# Fitting a nanobody to a peptidase A2 domain

A protein surface that mixes oily side chains, charges and exposed backbone poses an awkward chemical problem. A binder has to cover nonpolar groups while replacing the water it strips from polar ones. Our target, a peptidase A2 domain-containing protein from a marine sediment metagenome, offers such a surface, spread over strands, loops and a helix.

The binder is a nanobody, and each design adds script-chosen mutations to the current lead, the best design so far. All structures and all shifts in binding come from computation, and none has been checked by measurement.

Target sequence: MKFPYLTLPSITPLGKTIIDKVPILKIEFKEFYLNCMIDTGAHVSMMPAEFGVAIGLNIKRGEPLLITGIDNIAIPSYIHKVEFYVGKILCKIEVAFSEKFKFPYGLLGRRDFFDMFKIHFYQSEGFFELETY

Starting nanobody: QVQLVESGGGLVQAGGSLRLSCAASGATLSLNAMTWFRQAPGKEREFVAAVELIDGETTYLPSVKGRFTISRDNAKNTVYLQMSSLKPEDTAVYYCGGQRLPTRKTYTGADYWGQGTQVTVSS

Structure prediction before any mutation:
């Protein structure tokens, strides 16, 4: 299954705006969707708490997890099992939902998701591929 | 925390064209989509067009598809509605909307609204 790289703006340390190409997978759940970045740097997948509420989760009933970034600032999160389809393949993954995650997209990390697919990155060609094991 | 300001409305003859603009400011990185809605006197506000800010996908009200085009510029803080082949039934106040999560497959409203801009199409 072949998917495009999409462009997201970012700001360099010198304050310049740059355009980053990133591998984005759109996931669909009922009447909602969420664009998710494929993130090899993340261990656990992460999503905005607002999306979790929309798909019917009681966020704080999940297993608590503090996620610490490079700056050692911890953000609180709650783990839930989430099910979605990629094409015809049912994916079941654990996801950390956080009210402090303020982006309009999610992160698909290495746990669970990377065990389900061989991920082929063709960044210079502008696409990536998902292949089942 | 997001402010939306519409411009470009006015009076135009049937068959004419207008380009509406919506400038967004504030916490614009929290937006997932930008939309246009319209409201004619005595009618409910109806969806016109949307653009998703991450993947650029567009959605249109069927009655305007092929006549209206929603787009955004490279600044990413401004969305346009190019309206052509305008009809008297397109007369309405046009509102720019901003969508946060949760992102819906169908557009029934918005989380942020502009003040609106009047479009009047004379016969």
């Amino acid at each position: 299954m072949k998917f495009p790289y999409l462009t997201l703006p970012s700001i360099t340390p010198l304050g310049k705006t740059i355009i980053d190409k990133v591998p984005i997978l759109k996931i669909e759940f009922k009447e909602f969707y969420l664009n998710c970045m494929i993130d090899t740097g993340a261990h656990v997948s992460m999503m905005p708490a607002e999306f979790g509420v929309a798909i019917g989760l009681n966020i704080k009933r999940g297993e608590p997890l503090l996620i610490t970034g490079i700056d050692n600032i911890a953000i609180p999160s709650y783990i839930h099992k989430v099910e979605f389809y990629v094409g015809k393949i049912l994916c079941k993954i654990e996801v950390a939902f956080s009210e402090k995650f303020k982006f309009p997209y999610g992160l698909l990390g290495r746990r669970d998701f990377f065990d389900m697919f061989k991920i082929h990155f063709y960044q210079s060609e502008g696409f990536f591929e998902l292949e089942t094991y | 925390q997001v402010q939306l300001v519409e411009s470009g409305g006015g009076l135009v003859q049937a068959g004419g064209s207008l380009r509406l603009s919506c400038a967004a400011s504030g916490a614009t990185l929290s937006l997932n989509a930008m939309t246009w809605f319209r409201q004619a006197p005595g009618k409910e506000r109806e969806f016109v067009a949307a653009v998703e800010l991450i993947d650029g996908e567009t959605t249109y009200l069927p009655s305007v598809k092929g006549r209206f085009t929603i787009s955004r510029d490279n600044a990413k803080n401004t969305v346009y509605l190019q309206m052509s082949s305008l009809k008297p039934e397109d007369t309405a106040v046009y509102y720019c909307g901003g969508q946060r999560l949760p992102t819906r497959k169908t557009y029934t409203g918005a989380d942020y609204w502009g003040q609106g801009t009047q479009v009047t199409v004379s016969s």

Residues are numbered sequentially along each chain, without an antibody numbering scheme. At the start, the nanobody's CDR2 loop gathers E52, D55 and E57 around target K26. Its CDR3 loop pairs with the backbone of target E31 and Y33 and reaches toward the helix.

## Design 1: L29S/I54V/P102Y

In the starting nanobody, L29 in CDR1 grazes target P104, while I54 in CDR2 rests against target L8, N35, P104 and Y105. In CDR3, P102 touches target F32 and A54. The triple mutant is predicted to bind about as well, so the starting design remains the current lead.

The new tyrosine also reaches target F51, but the shorter valine loses target Y105, and serine stays peripheral. Gains and losses may cancel here.

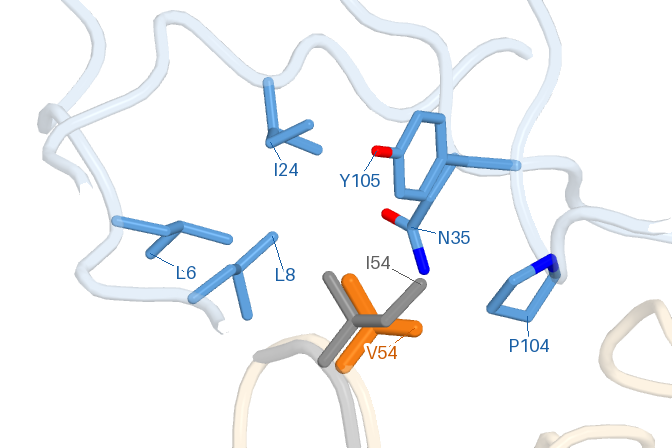
I54V beside target L8, N35, P104 and Y105, with the old side chain gray, the new one orange and target residues blue. These views use one predicted model apiece and draw its polar contacts as dashes; some don't hold up in repeat predictions, and the text doesn't count them.

## Design 2: Y107M

Nanobody Y107, in CDR3, only brushes target Y33. Swapping it for methionine leaves predicted binding essentially unchanged, and the mutation is dropped.

Methionine finds no lasting contact, which suggests that this position contributes little to the interface.

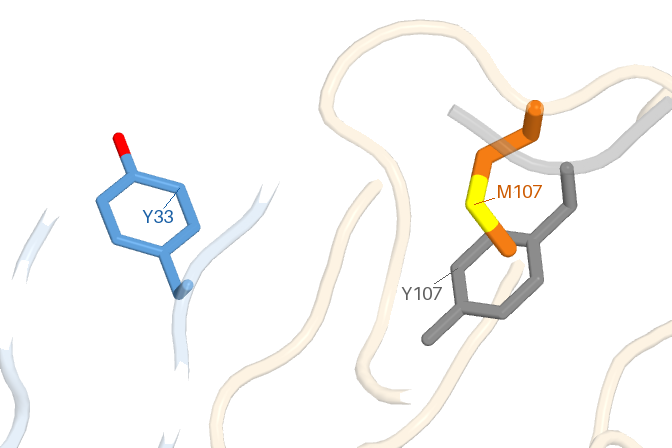
Y107M near target Y33.

## Design 3: R104P

The CDR3 arginine R104 leans on target F32. Proline in its place is predicted to improve binding, and this design becomes the current lead.

Proline keeps that contact while its neighbors gain others: nanobody P102 reaches target F51, and K105 hydrogen-bonds to the backbone of target F29. Because its ring restricts the backbone, proline may hold CDR3 in a shape that suits the site.

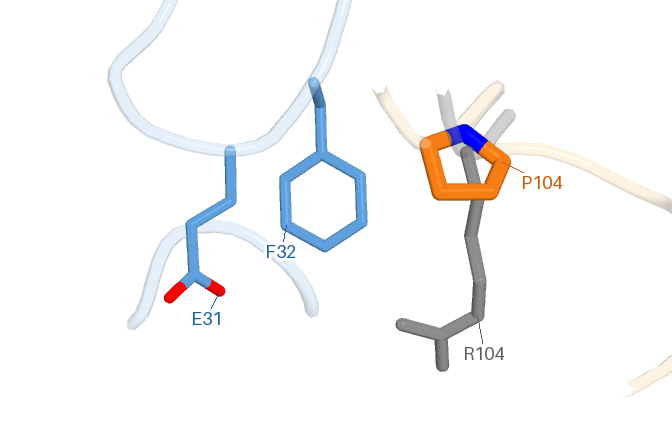
R104P beside target E31 and F32.

## Design 4: Q99L/P102Y/P104R

Within CDR3, Q99 has no regular partner, P102 touches target F32, F51 and A54, and P104 meets target F32. This combination is predicted to bind worse and is set aside.

Leucine stays off the target, and tyrosine and arginine touch the same residues as the prolines did, so contacts do not explain the drop. Undoing R104P is a plausible cause, though it is not isolated here.

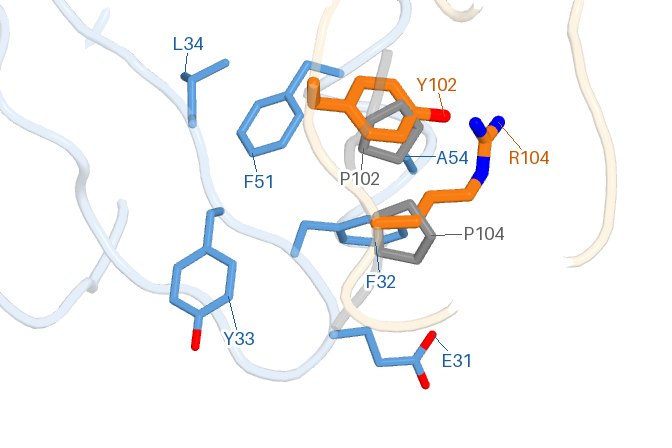
P102Y and P104R with target F32, F51 and A54.

## Design 5: S30W/L101T/T103I

Nanobody S30, in CDR1, makes no consistent contact. In CDR3, L101 lies against target P48 and P104, and T103 shares a backbone hydrogen bond with target Y33. Together the mutations are predicted to improve binding, and all three enter the current lead.

Tryptophan reaches target K102, T101 hydrogen-bonds to the backbone of target P104, and I103 preserves the backbone pairing. Extra buried surface, the new polar contact or isoleucine's preference for extended backbones could each help, but their effects cannot be separated.

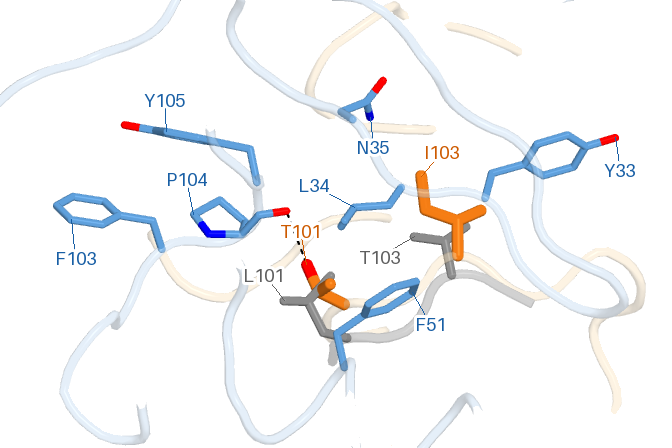
L101T and T103I among target Y33, L34, N35 and P104.

## Design 6: P102Y

Nanobody P102 sits against target F32 and the helix residues F51 and A54. With tyrosine as the only change, the nanobody is predicted to bind better, making it the current lead.

Tyrosine keeps the same partners, and its broad ring probably covers this hydrophobic patch more fully. Next door, T101 gains contact with target P48 and a hydrogen bond to target E50, while I103 settles against target Y33. In designs 1 and 4, the accompanying mutations or different neighbors may have hidden this benefit.

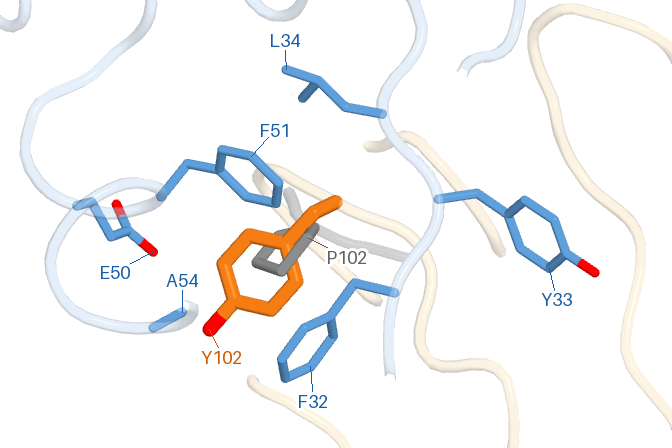
P102Y beside target F32, E50, F51 and A54.

## Design 7: D55Q/Y102N

In CDR2, D55 touches target L6 and forms a salt bridge with target K26, while Y102 in CDR3 covers the hydrophobic patch. Changing both is predicted to impair binding severely, so neither mutation is kept.

Glutamine trades the aspartate's contacts for a hydrogen bond to target N35. Asparagine still meets target F32 and F51 but loses A54. Either change could account for the damage.

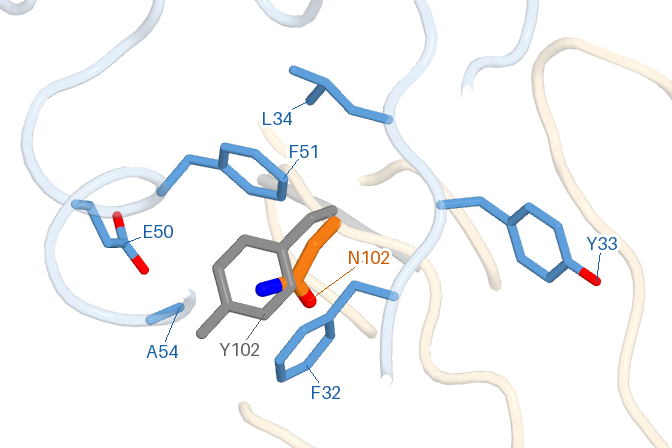
Y102N, from the double mutant, with target F32, F51 and A54.

## Design 8: Y102N

Here only nanobody Y102 changes, giving up the ring that lies on target F32, F51 and A54. The result is predicted to bind worse, and the current lead stands.

Contact with target A54 disappears again, and a small polar amide is probably a poor cover for this oily patch. The drop is smaller than in design 7, implying that D55Q did additional harm there.

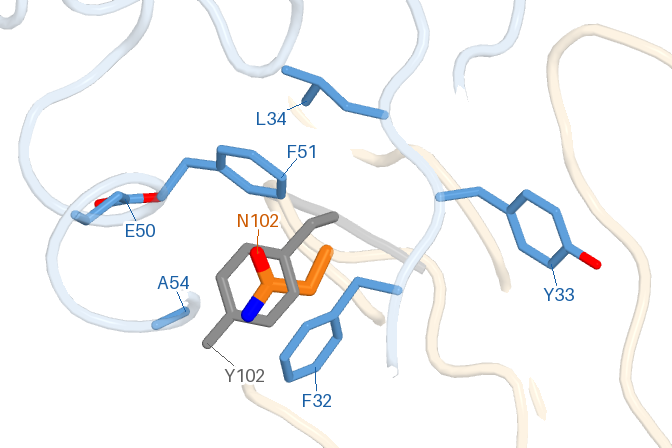
Y102N alone, with target F32, F51 and A54.

## Design 9: P104H

Nanobody P104 rests on target F32. Introducing histidine is predicted to impair binding greatly, so proline stays.

Histidine also touches target F32, leaving no obvious explanation in the contacts. Since arginine and histidine both fare worse than proline, backbone shape likely matters more here than simply reaching the target.

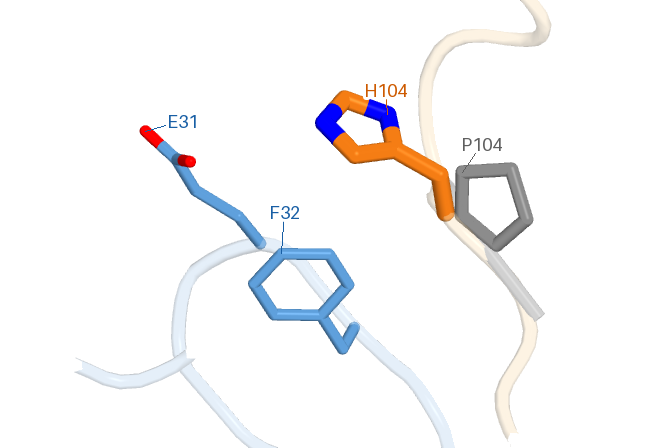
P104H next to target E31 and F32.

## Design 10: N32D/Y102R/I103R

In CDR1, N32 hydrogen-bonds to target N35 and the backbone of target P104. Nanobody Y102 covers the hydrophobic patch, and I103 pairs with target Y33. This design is predicted to bind far worse and is discarded.

The variant cannot be placed reliably on the target, so its contacts are unknown. Burying new charges is costly, especially against nonpolar surface, and that may be the trouble. No single mutation can be blamed.

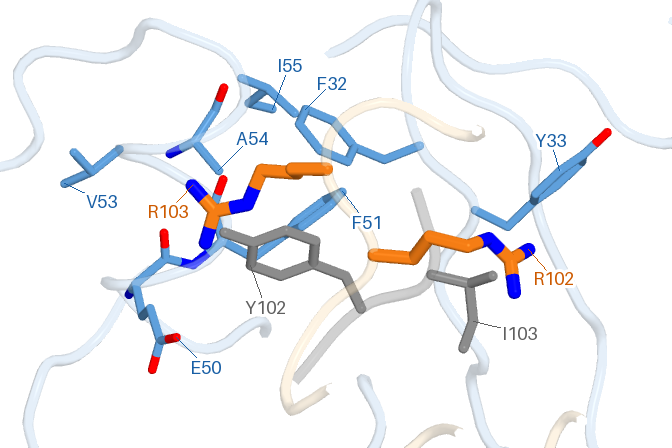
Y102R and I103R overlaid on the current lead's pose, near target F32, Y33, F51 and A54.

## Design 11: K105N

Nanobody K105, in CDR3, lies along target E28, K30, E31 and Y33. It forms a salt bridge with E28, hydrogen-bonds to the backbone of target F29 and K30, and pairs its own backbone with E31. With asparagine here, the nanobody is predicted to bind much worse, and lysine is retained.

No trustworthy arrangement of the complex emerges. Short and neutral, asparagine probably cannot reproduce the way lysine reaches both the acid and the loop backbone.

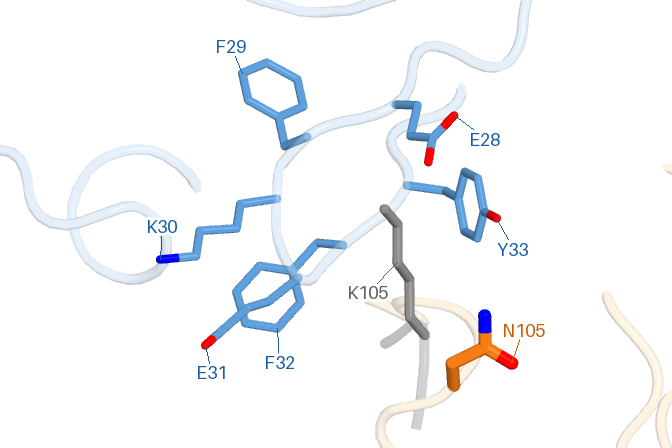
K105N overlaid on the current lead's pose, beside target E28 through Y33.

## Design 12: D55P/R100K

Both original residues form salt bridges, nanobody D55 with target K26 and R100, in CDR3, with target E50. The pair of mutations is predicted to improve binding and is carried into the current lead.

Neither salt bridge survives: proline only skims target L6, and lysine hardly meets target E50 and P104. However, CDR2 repacks. Its L53 now lies on target L6 and L8, while I54 moves from target L8 and N35 to K26. Proline may reshape the loop so that hydrophobic packing outweighs the lost charge pairs, although R100K could also contribute.

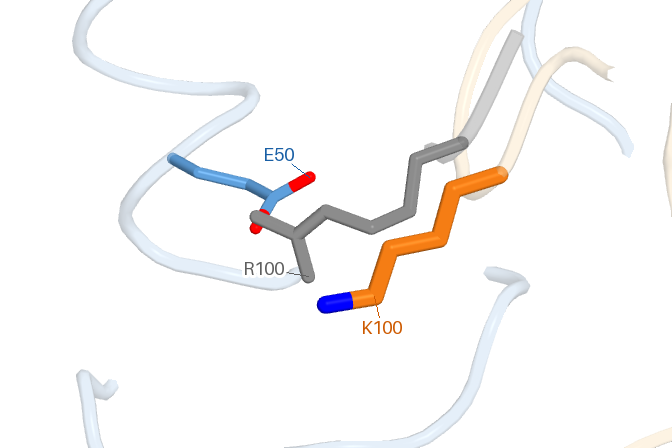
R100K near target E50.

## Design 13: L53K

Nanobody L53 nestles against the target's strand residues L6 and L8. Lysine at this position is predicted to impair binding, so the current lead keeps its leucine.

Lysine makes no stable contact, and in CDR1, L29 loses target I11 and W30 loses target L8. A charged tip likely suits these leucines poorly, and the disturbance seems to spread to the adjacent loop.

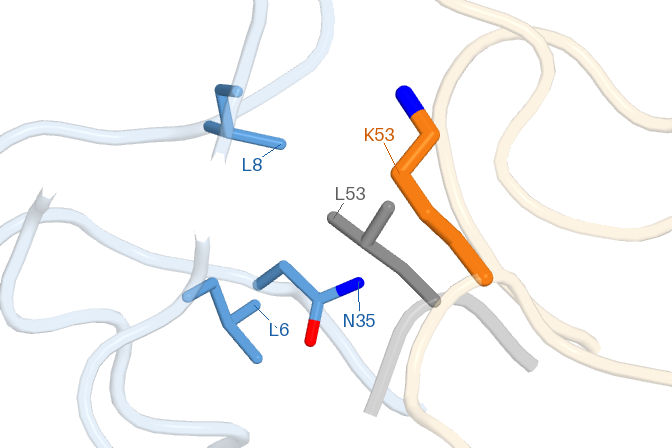
L53K with target L6, L8 and N35.

## Design 14: E57D/I103N/P104R

Nanobody E57 forms a salt bridge with target K26, I103 lies along target Y33, and P104 touches target F32. The triple mutant is predicted to bind far worse and is not adopted.

Each replacement keeps those contacts, but nanobody K105 loses its hold on target K30's surface and its hydrogen bond to target F29. Removing the proline may loosen CDR3, consistent with design 3, though the other mutations could add to the loss.

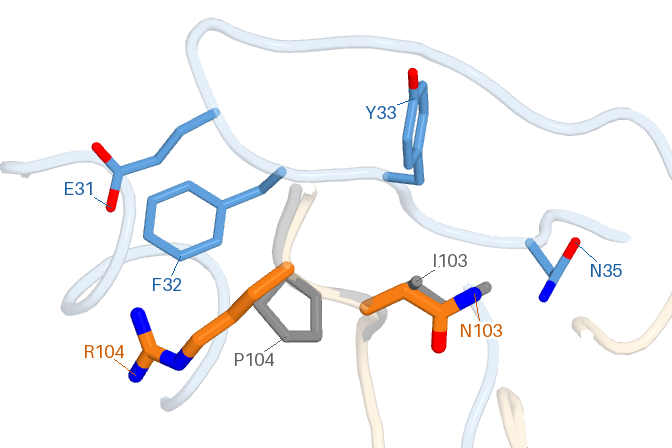
I103N and P104R beside target E31, F32, Y33 and N35.

## Design 15: Y102W

Nanobody Y102 spans target F32, F51 and A54. The tryptophan version is predicted to bind about equally well, and tyrosine remains in the current lead.

The larger ring covers the same patch and adds target E50, while nanobody T101 exchanges packing against target P48 and E50 for target P104. Either aromatic side chain appears adequate, with no clear reward for extra bulk.

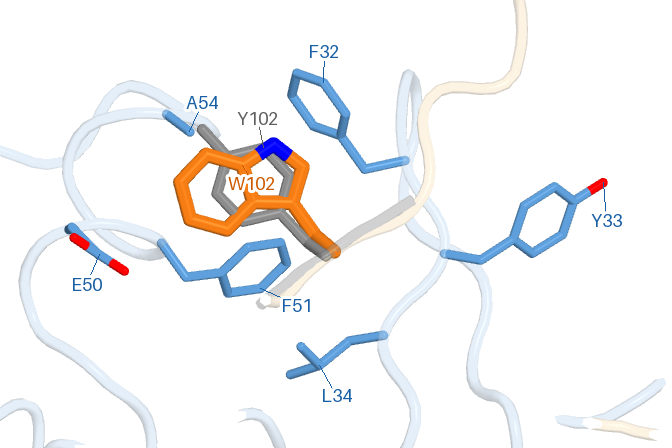
Y102W among target F32, E50, F51 and A54.

## What this target wants from a binder

The best overall is design 12, which is predicted to bind far better than the starting nanobody. It carries S30W/D55P/R100K/L101T/P102Y/T103I/R104P.

Final nanobody: QVQLVESGGGLVQAGGSLRLSCAASGATLWLNAMTWFRQAPGKEREFVAAVELIPGETTYLPSVKGRFTISRDNAKNTVYLQMSSLKPEDTAVYYCGGQKTYIPKTYTGADYWGQGTQVTVSS

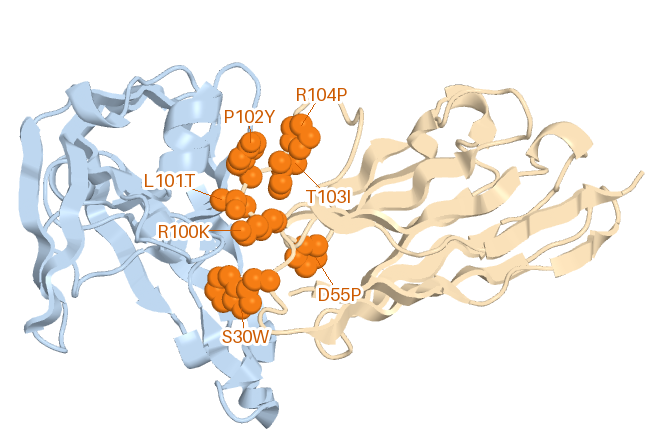
The final complex, with the target pale blue, the nanobody pale orange and side chains that differ from the start as orange spheres.

The predictions favor a CDR3 that pairs with the backbone of target E31 and Y33. Single mutations support an aromatic ring at nanobody position 102 to cover target F32, F51 and A54, proline at 104, probably to shape the loop, and lysine at 105 for target E28 and the nearby backbone. Nanobody T101, which hydrogen-bonds to target E50, and I103, against target Y33, fit as well, though neither is tested alone.

Elsewhere, the predictions favor hydrophobic cover for target L6 and L8, supplied by leucine at nanobody position 53. In the final model, nanobody L29 extends that cover to target P9 and I11, and W30 now lies on target L8, I24, P104 and Y105. Nanobody N32 provides hydrogen bonds, and the acidic E52 and E57 pair with target K26.

The changes to avoid, by these predictions, are a small polar residue at 102, a positive charge at 53, and loss of the proline at 104 or the lysine at 105. Adding charges at 32, 102 and 103 together is also strongly disfavored. Not every salt bridge needs preserving: the best design gives up those at 55 and 100 while gaining nonpolar packing nearby.